# Shaping a minibinder for an SDR family oxidoreductase

The target is an NAD(P)-dependent oxidoreductase of the SDR family, from Cytophagales. Its binding site spans a helix, neighbouring strands and nearby loops.

Target sequence: MDQSLKNIISIVAGSTQSLEISIIRQLLQRGALVIVPAPNAETILRIKTEVADISTGSLVTLVTDPTDYERSKEIADHIQLSYGRIDLVIILSCATYSTLPLTELDYVTWDKMQYESLSSWFMAAKLLLPLMKYHGRGTFIQICSDPILLTSAPSPLGRIASLLHMEMSKELDREVGAYGVRYYHVFSQPENENVNRDKEADFILGLFEDNSTKTKALFHSPPRNVLVEDLL

Starting binder, 78 residues: GPPNSIETADAMKAEVGKEFGTDDEDRLFRLELAVLRAMKDNGFDFSQDLSDDEFVAAVKKFLEDAKKEGFDFSKYIR

The two are predicted to dock like this:
């Protein structure tokens, strides 16, 4: 079996969607240690069920509230003390956003979307990027909905969140670029789209496995024609 | 320090699980962190260049000494 990621220490966090499952499966299949913080035991059980057929790699699942700074700090501290490094961080910020016009949103929906769209990303960036900078290596991948793809099922809040994530990715890329840390922002297909998530995950892991110093683009989109080729 | 292998991480999990009598993954994660923090507070140098076997041996020895001395882990577990 391909063990190309043996001894790679990775975290995959964010929305538990089909893409996240495909990423976790492929990391495990390639021999990686995959740490998956999830909001509750039900989500953890679903993840474990979806990867139960994989005998390689090592999966660590943890109940973690994405807004809990102290719990998130415990994860970062454990990684530092146990492994001394983190090689790969993948954050999926693919929250489901209201389709209401902005003036029709209630404040609870507004607050919730801000928390959910930013919390996992911000915590991971704040707590894990410094470890990568210190060691002068590592790859951080932010995965987010493409705002252009939201035009077929409009979500004004979703477009704002996507653009906010793009601007924050520009700032983080600027912050870490001189330290040998690779930062990527990947546009994913919406969860309701029928695309080949295994090919989408393979594209994303390819960004990590490409050791070329000449590949420096911040923004990436898996080609849609490849993602739908085998479905139709 | 040198990178620890996944096999070393699994061995540490097994030693901590045996010491505290649990195989629950979330509890093991918290207990492992508690042990590592206690080792650091008691002078273990995590920057030293240890082999995987030496690191696991250090964890095992710390747990054996802690049990013999009645070490109270409660401040590290919450």
């Amino acid at each position: 079996m391909d063990q190309s990621l043996k001894n790679i220490i990775s975290i995959v966090a964010g929305s538990t969607q089909s893409l996240e499952i495909s990423i976790i499966r492929q990391l495990l299949q390639r021999g990686a240690l995959v740490i998956v913080p999830a909001p509750n035991a039900e989500t953890i059980l679903r993840i474990k069920t979806e990867v139960a057929d994989i005998s390689t790699g090592s999966l660590v699942t943890l109940v973690t509230d994405p807004t809990d700074y102290e719990r998130s700090k415990e994860i970062a501290d454990h990684i530092q003390l146990s492994y001394g490094r983190i090689d790969l961080v993948i954050i999926l910020s693919c929250a489901t956003y209201s389709t209401l016009p902005l003036t029709e949103l209630d404040y609870v929906t507004w607050d919730k979307m801000q928390y959910e769209s930013l919390s996992s990303w911000f915590m991971a960036a704040k707590l894990l990027l410094p470890l990568m900078k210190y060691h002068g290596r590592g790859t951080f991948i932010q995965i987010c909905s493409d705002p252009i793809l939201l035009t077929s099922a409009p979500s004004p809040l979703g477009r704002i969140a996507s653009l906010l994530h793009m601007e924050m990715s520009k700032e983080l890329d600027r912050e870490v670029g001189a330290y040998g840390v690779r930062y990527y922002h990947v546009f994913s297909q919406p969860e309701n789209e029928n695309v080949n998530r295994d090919k989408e995950a393979d594209f994303i892991l390819g960004l990590f496995e490409d050791n070329s110093t000449k590949t420096k683009a911040l923004f990436h989109s898996p080609p849609r024609n490849v993602l739908v080729e085998d479905l139709l | 320090g040198p990178p620890n292998s996944i096999e070393t991480a699994d061995a540490m999990k097994a030693e901590v699980g045996k010491e505290f009598g649990t195989d629950d993954e979330d509890r093991l994660f918290r207990l492992e962190l508690a042990v590592l923090r206690a080792m650091k507070d008691n002078g273990f140098d995590f920057s030293q260049d240890l082999s995987d076997d030496e690191f696991v041996a250090a964890v095992k020895k710390f747990l054996e000494d802690a049990k013999k001395e009645g070490f109270d882990f409660s401040k590290y577990i919450r």

All structures and outcomes here are computed, and none has been checked by experiment. Each trial changes the binder and is compared with the parent, the best design so far.

## The N-terminal loop and first helix

What does N4L do in the binder's opening loop?

Result: It is predicted to bind worse. N4 only grazes target R85, and with leucine there is no reliable pose to inspect. A greasy side chain may suit this polar spot poorly.

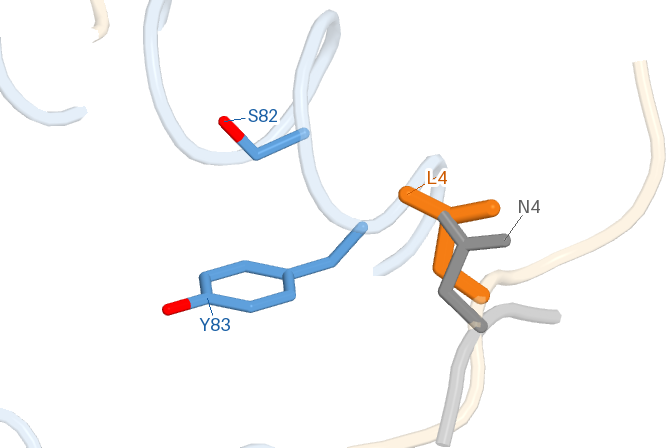
N4L near target S82 and Y83, with the old side chain gray, the new one orange and target residues blue. These views use one predicted model apiece and draw its polar contacts as dashes; the text counts only contacts that most of the models share.

How does N4R+D10Q fare?

Result: The pair is expected to help and becomes the parent. R4 rests against target Y83 and makes backbone hydrogen bonds with Y83 and R85. In the first helix, the longer Q10 hydrogen-bonds to target S58, which D10 only brushed. Either change could be responsible.

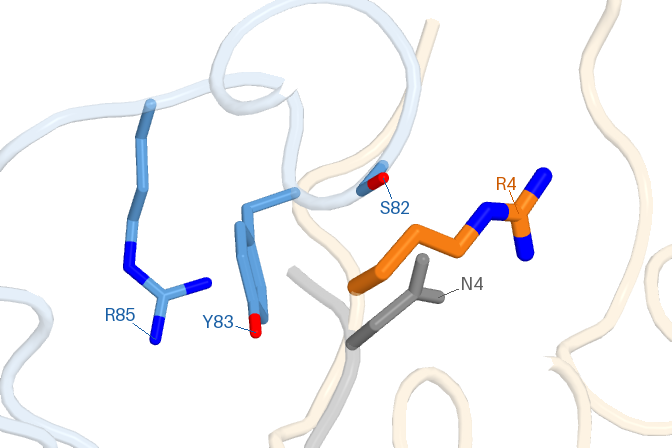
N4R beside target S82, Y83 and R85.

What about P3E, next door in the loop?

Result: This change is predicted to boost binding and is kept. Like proline, E3 lies against target R85, but it adds a salt bridge to target R137. An acid plausibly suits this arginine-rich patch. Binder R4 also gains a hydrogen bond to the backbone of target L81.

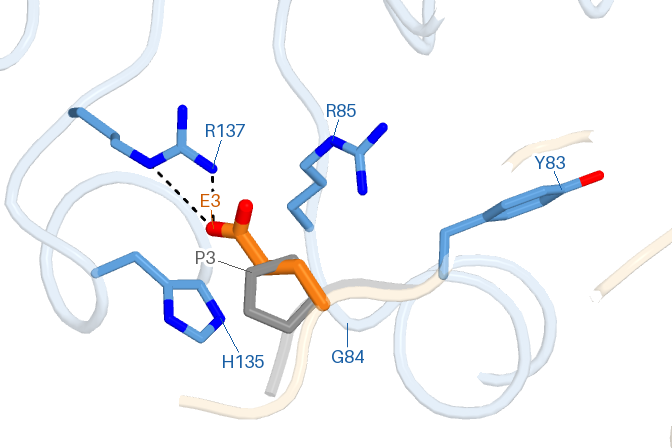
P3E with target Y83, G84, R85, H135 and R137.

## The C-terminal loop and the central contacts

Does I77L, near the binder's C-terminus, matter?

Result: Predicted binding is about the same, so the parent stays. Neither side chain holds a contact with the target. Elsewhere, binder D26 trades its salt bridge with target R71 for a hydrogen bond to the V63 backbone.

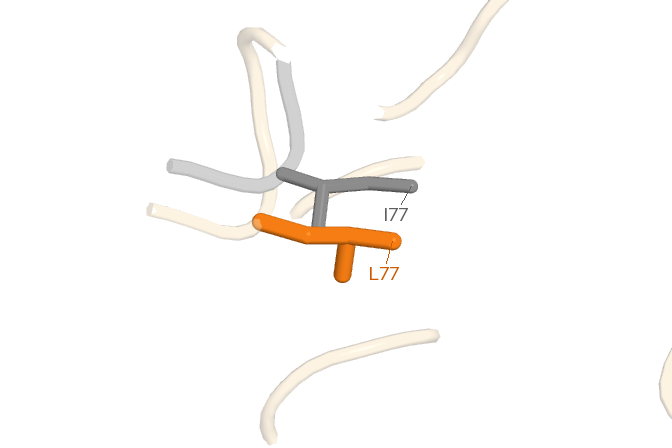
I77L, with no target residue near enough to draw.

What happens with F29Y in the second helix?

Result: It is expected to be a weaker binder. F29 nestles among target L62, R71, E74, I75 and H78. Tyrosine hydrogen-bonds to the I75 backbone but loses R71 and E74, and binder E32 stops packing against H78. The added hydroxyl seems to disturb a snug fit.

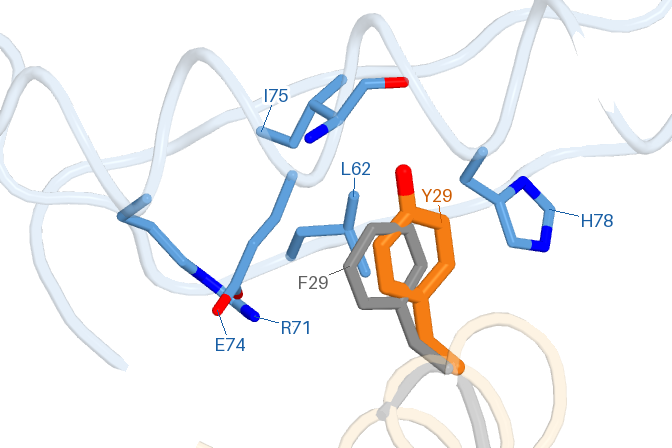
F29Y among target L62, R71, E74, I75 and H78.

How about E7W+F46L?

Result: Together they are predicted to diminish binding. In the first helix, E7's salt bridge to target K6 disappears, and tryptophan finds no lasting partner. Loop residue L46 still touches target L81, as F46 did, while binder I6 loses target I9. The cost cannot be assigned to one change.

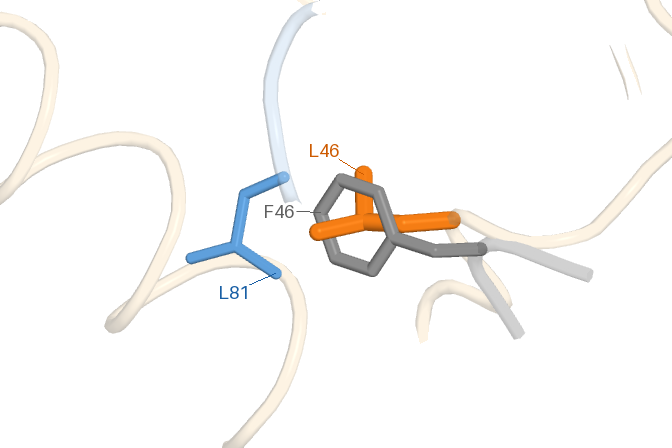
F46L next to target L81.

What comes of E3A+F46R?

Result: This design is predicted to bind far worse. A3 keeps contact with target R85 but cannot form the R137 salt bridge. R46 packs against target L81 and hydrogen-bonds to its backbone, while binder R4 loses its own bond there. Both the missing acid and a charge beside leucine could contribute.

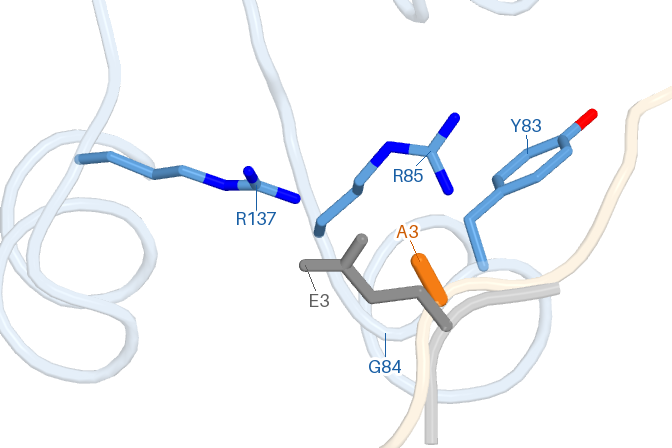
E3A near target Y83, G84, R85 and R137.

## The first and second helices

What does I6V+I77L do?

Result: It is expected to be a stronger binder, and both changes carry forward. V6 keeps isoleucine's backbone hydrogen bond to target N7 and its packing with N7 and L33, but gives up I9. L77 remains away from the target, and binder D26 gains a hydrogen bond to the target V63 backbone. Since I77L alone made no clear difference, valine is the likelier cause, though the contacts do not show why.

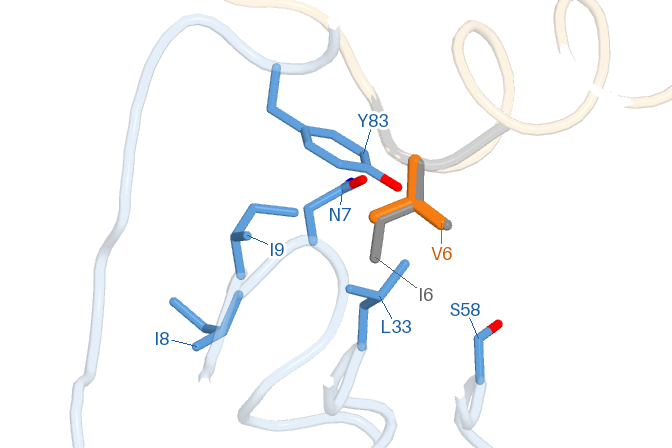
I6V among target N7, I8, I9, L33, S58 and Y83.

How does R4Q+E7W compare?

Result: The pair is expected to hurt badly. Q4 preserves arginine's backbone bonds to target Y83 and R85 and packs against S82 and Y83. Position 7 only skims target N7 with either side chain, and binder Q10 regains its bond to target S58. These contacts do not explain the drop.

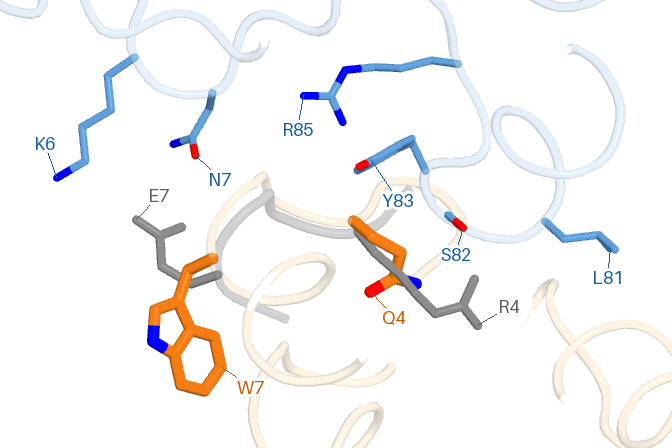
R4Q+E7W with target K6, N7, L81, S82, Y83 and R85.

What follows from D26S in the second helix?

Result: It is predicted to bind better and becomes the parent. Serine gives up the salt bridge to target R71, keeps the hydrogen bond to the V63 backbone and packs against L62. Binder R30 now also bonds to that backbone and no longer sits close to the like-charged R71. The smaller side chain may let R30 settle more comfortably.

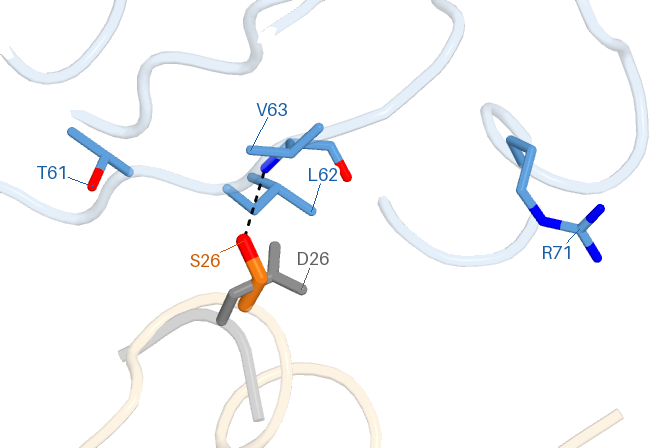
D26S beside target T61, L62, V63 and R71.

Does K13R+K68A make a difference?

Result: Predicted binding is essentially unchanged, and neither is kept. In the first helix, R13 just reaches target V60, where lysine had no stable contact. Position 68, in the third helix, stays clear of the target.

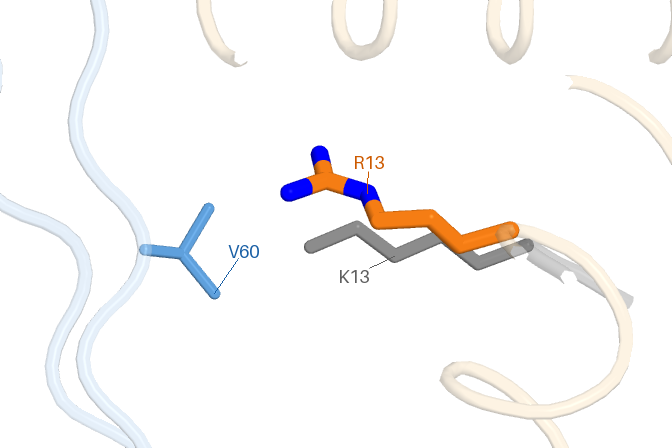
K13R near target V60.

What is the effect of E25L+F46L?

Result: This is expected to be a much weaker binder, and its pose shifts. In the second helix, E25 forms a salt bridge with target K48 and hydrogen bonds with the side chain and backbone of T61. Leucine can make none of these side-chain bonds and only grazes target L33 and Y83. Position 46 loses target L81. Removing a polar anchor is a plausible cause, but F46L may share the blame.

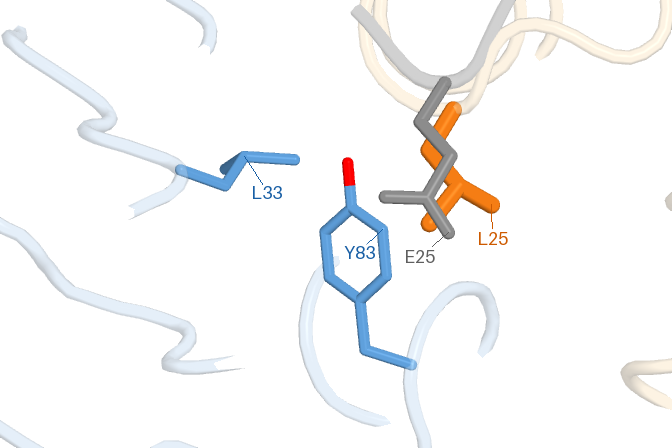
E25L near target L33 and Y83, with the old binder laid onto the new pose.

## The loops around the rim

How does E3W+E32H turn out?

Result: The combination is predicted to diminish binding. W3 spreads over target G84, R85 and R137 but forfeits the salt bridge. In the second helix, H32 both packs and hydrogen-bonds with target H78, as E32 did. Binder R4 and A9 gain contacts around target S82 and Y83, apparently too little to compensate. The lost acid at position 3 is a suspect, though not isolated here.

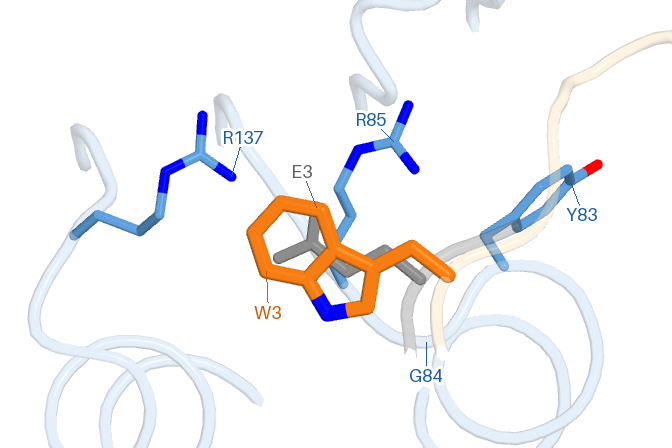
E3W against target Y83, G84, R85 and R137.

What if E3K reverses the charge?

Result: It is expected to hurt. Lysine still lies against target R85, but puts a positive charge near R137 in place of the salt bridge. Binder R30 also moves back near target R71. Lost attraction and added repulsion probably both contribute.

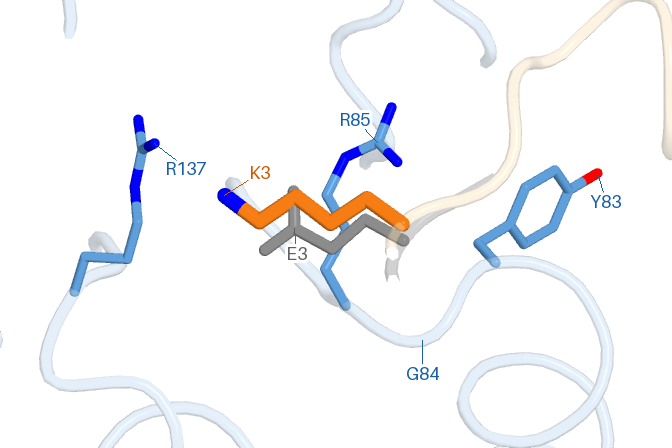
E3K with target Y83, G84, R85 and R137.

What about the loop change Q48K?

Result: No clear change in binding is predicted, so the parent stays. Neither glutamine nor lysine engages the target steadily.

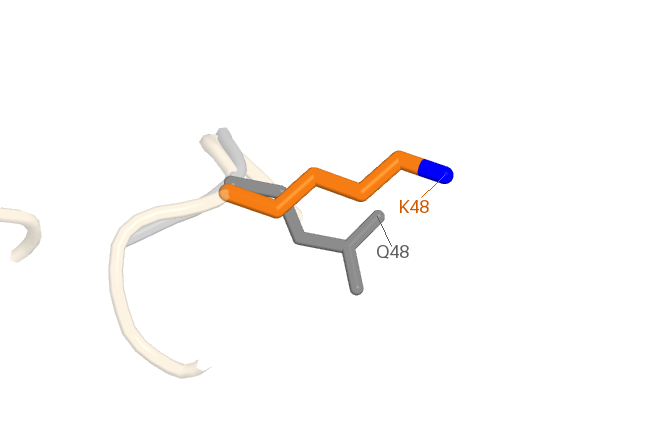
Q48K, with no target residue within drawing range.

How does F46Y fare in the same loop?

Result: It is predicted to bind about as well and is not kept. Tyrosine leans on target L81 just as phenylalanine does, and binder R4 picks up packing with target Y83. This position appears to have room for a hydroxyl.

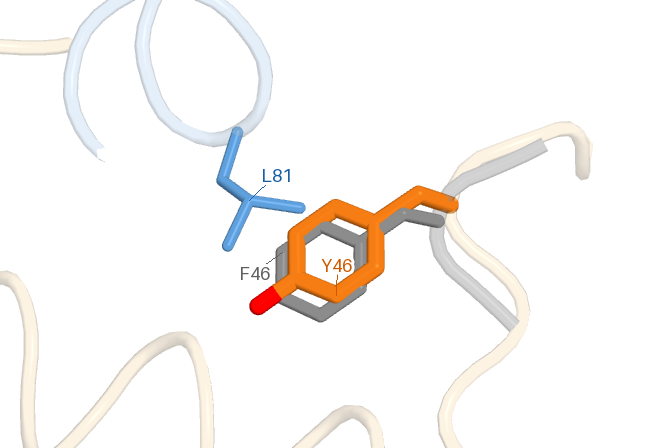
F46Y beside target L81.

What happens when E3P restores the starting residue?

Result: It is predicted to bind much worse. Proline touches target R85 but loses the R137 salt bridge, and binder V6 loses its backbone bond to target N7. Proline's rigidity may add to the cost of losing the acid.

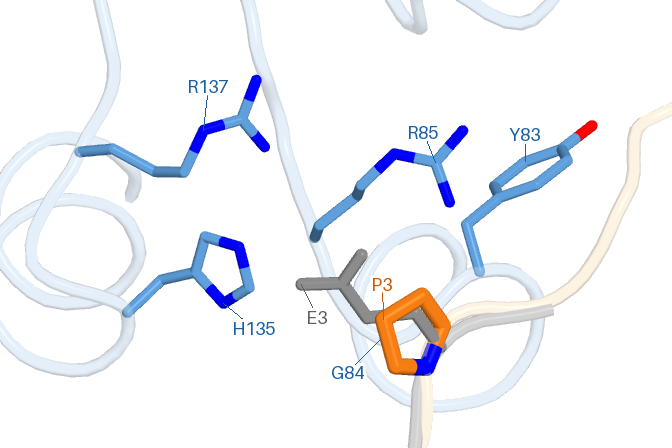
E3P near target Y83, G84, R85, H135 and R137.

## The whole interface

The best design combines P3E+N4R+I6V+D10Q+D26S+I77L. It has a confidently modelled interface and is predicted to bind far better than the start.

Final sequence: GPERSVETAQAMKAEVGKEFGTDDESRLFRLELAVLRAMKDNGFDFSQDLSDDEFVAAVKKFLEDAKKEGFDFSKYLR

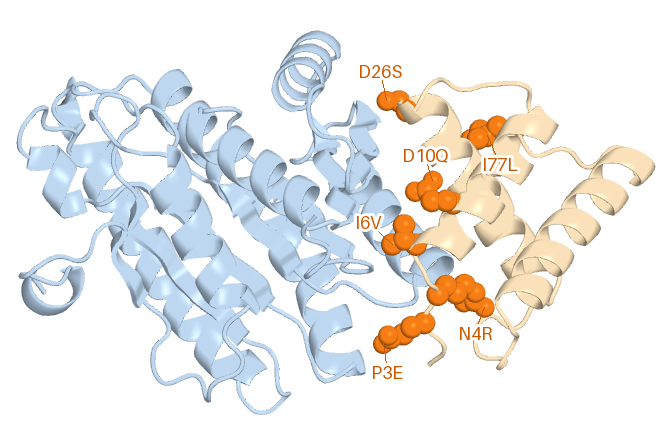
The final complex, with the target pale blue, the binder pale orange and side chains that differ from the start as orange spheres.

At the binder's N-terminus, the predictions favor glutamate at position 3, facing target R85 and R137. They favor keeping R4 along target Y83 and the compact V6 against target N7 and L33, although both arrived with other changes.

In the second helix, they favor F29 among target L62, I75 and H78, and a small polar S26 that joins R30 at the target V63 backbone. The best design also retains E25 against target K48 and T61, and E32 against H78. Binder L33 and L36 pack along the target helix and R37 pairs with target D77, but those positions were never varied. Either phenylalanine or tyrosine at position 46 can cover target L81.

The predictions argue against lysine or proline at position 3, leucine at 4 and tyrosine at 29. Designs containing E7W, F46L or E25L also fare worse, though only paired changes tested them. The changes tried at the outlying binder positions 13, 48, 68 and 77 offer no clear predicted gain of their own.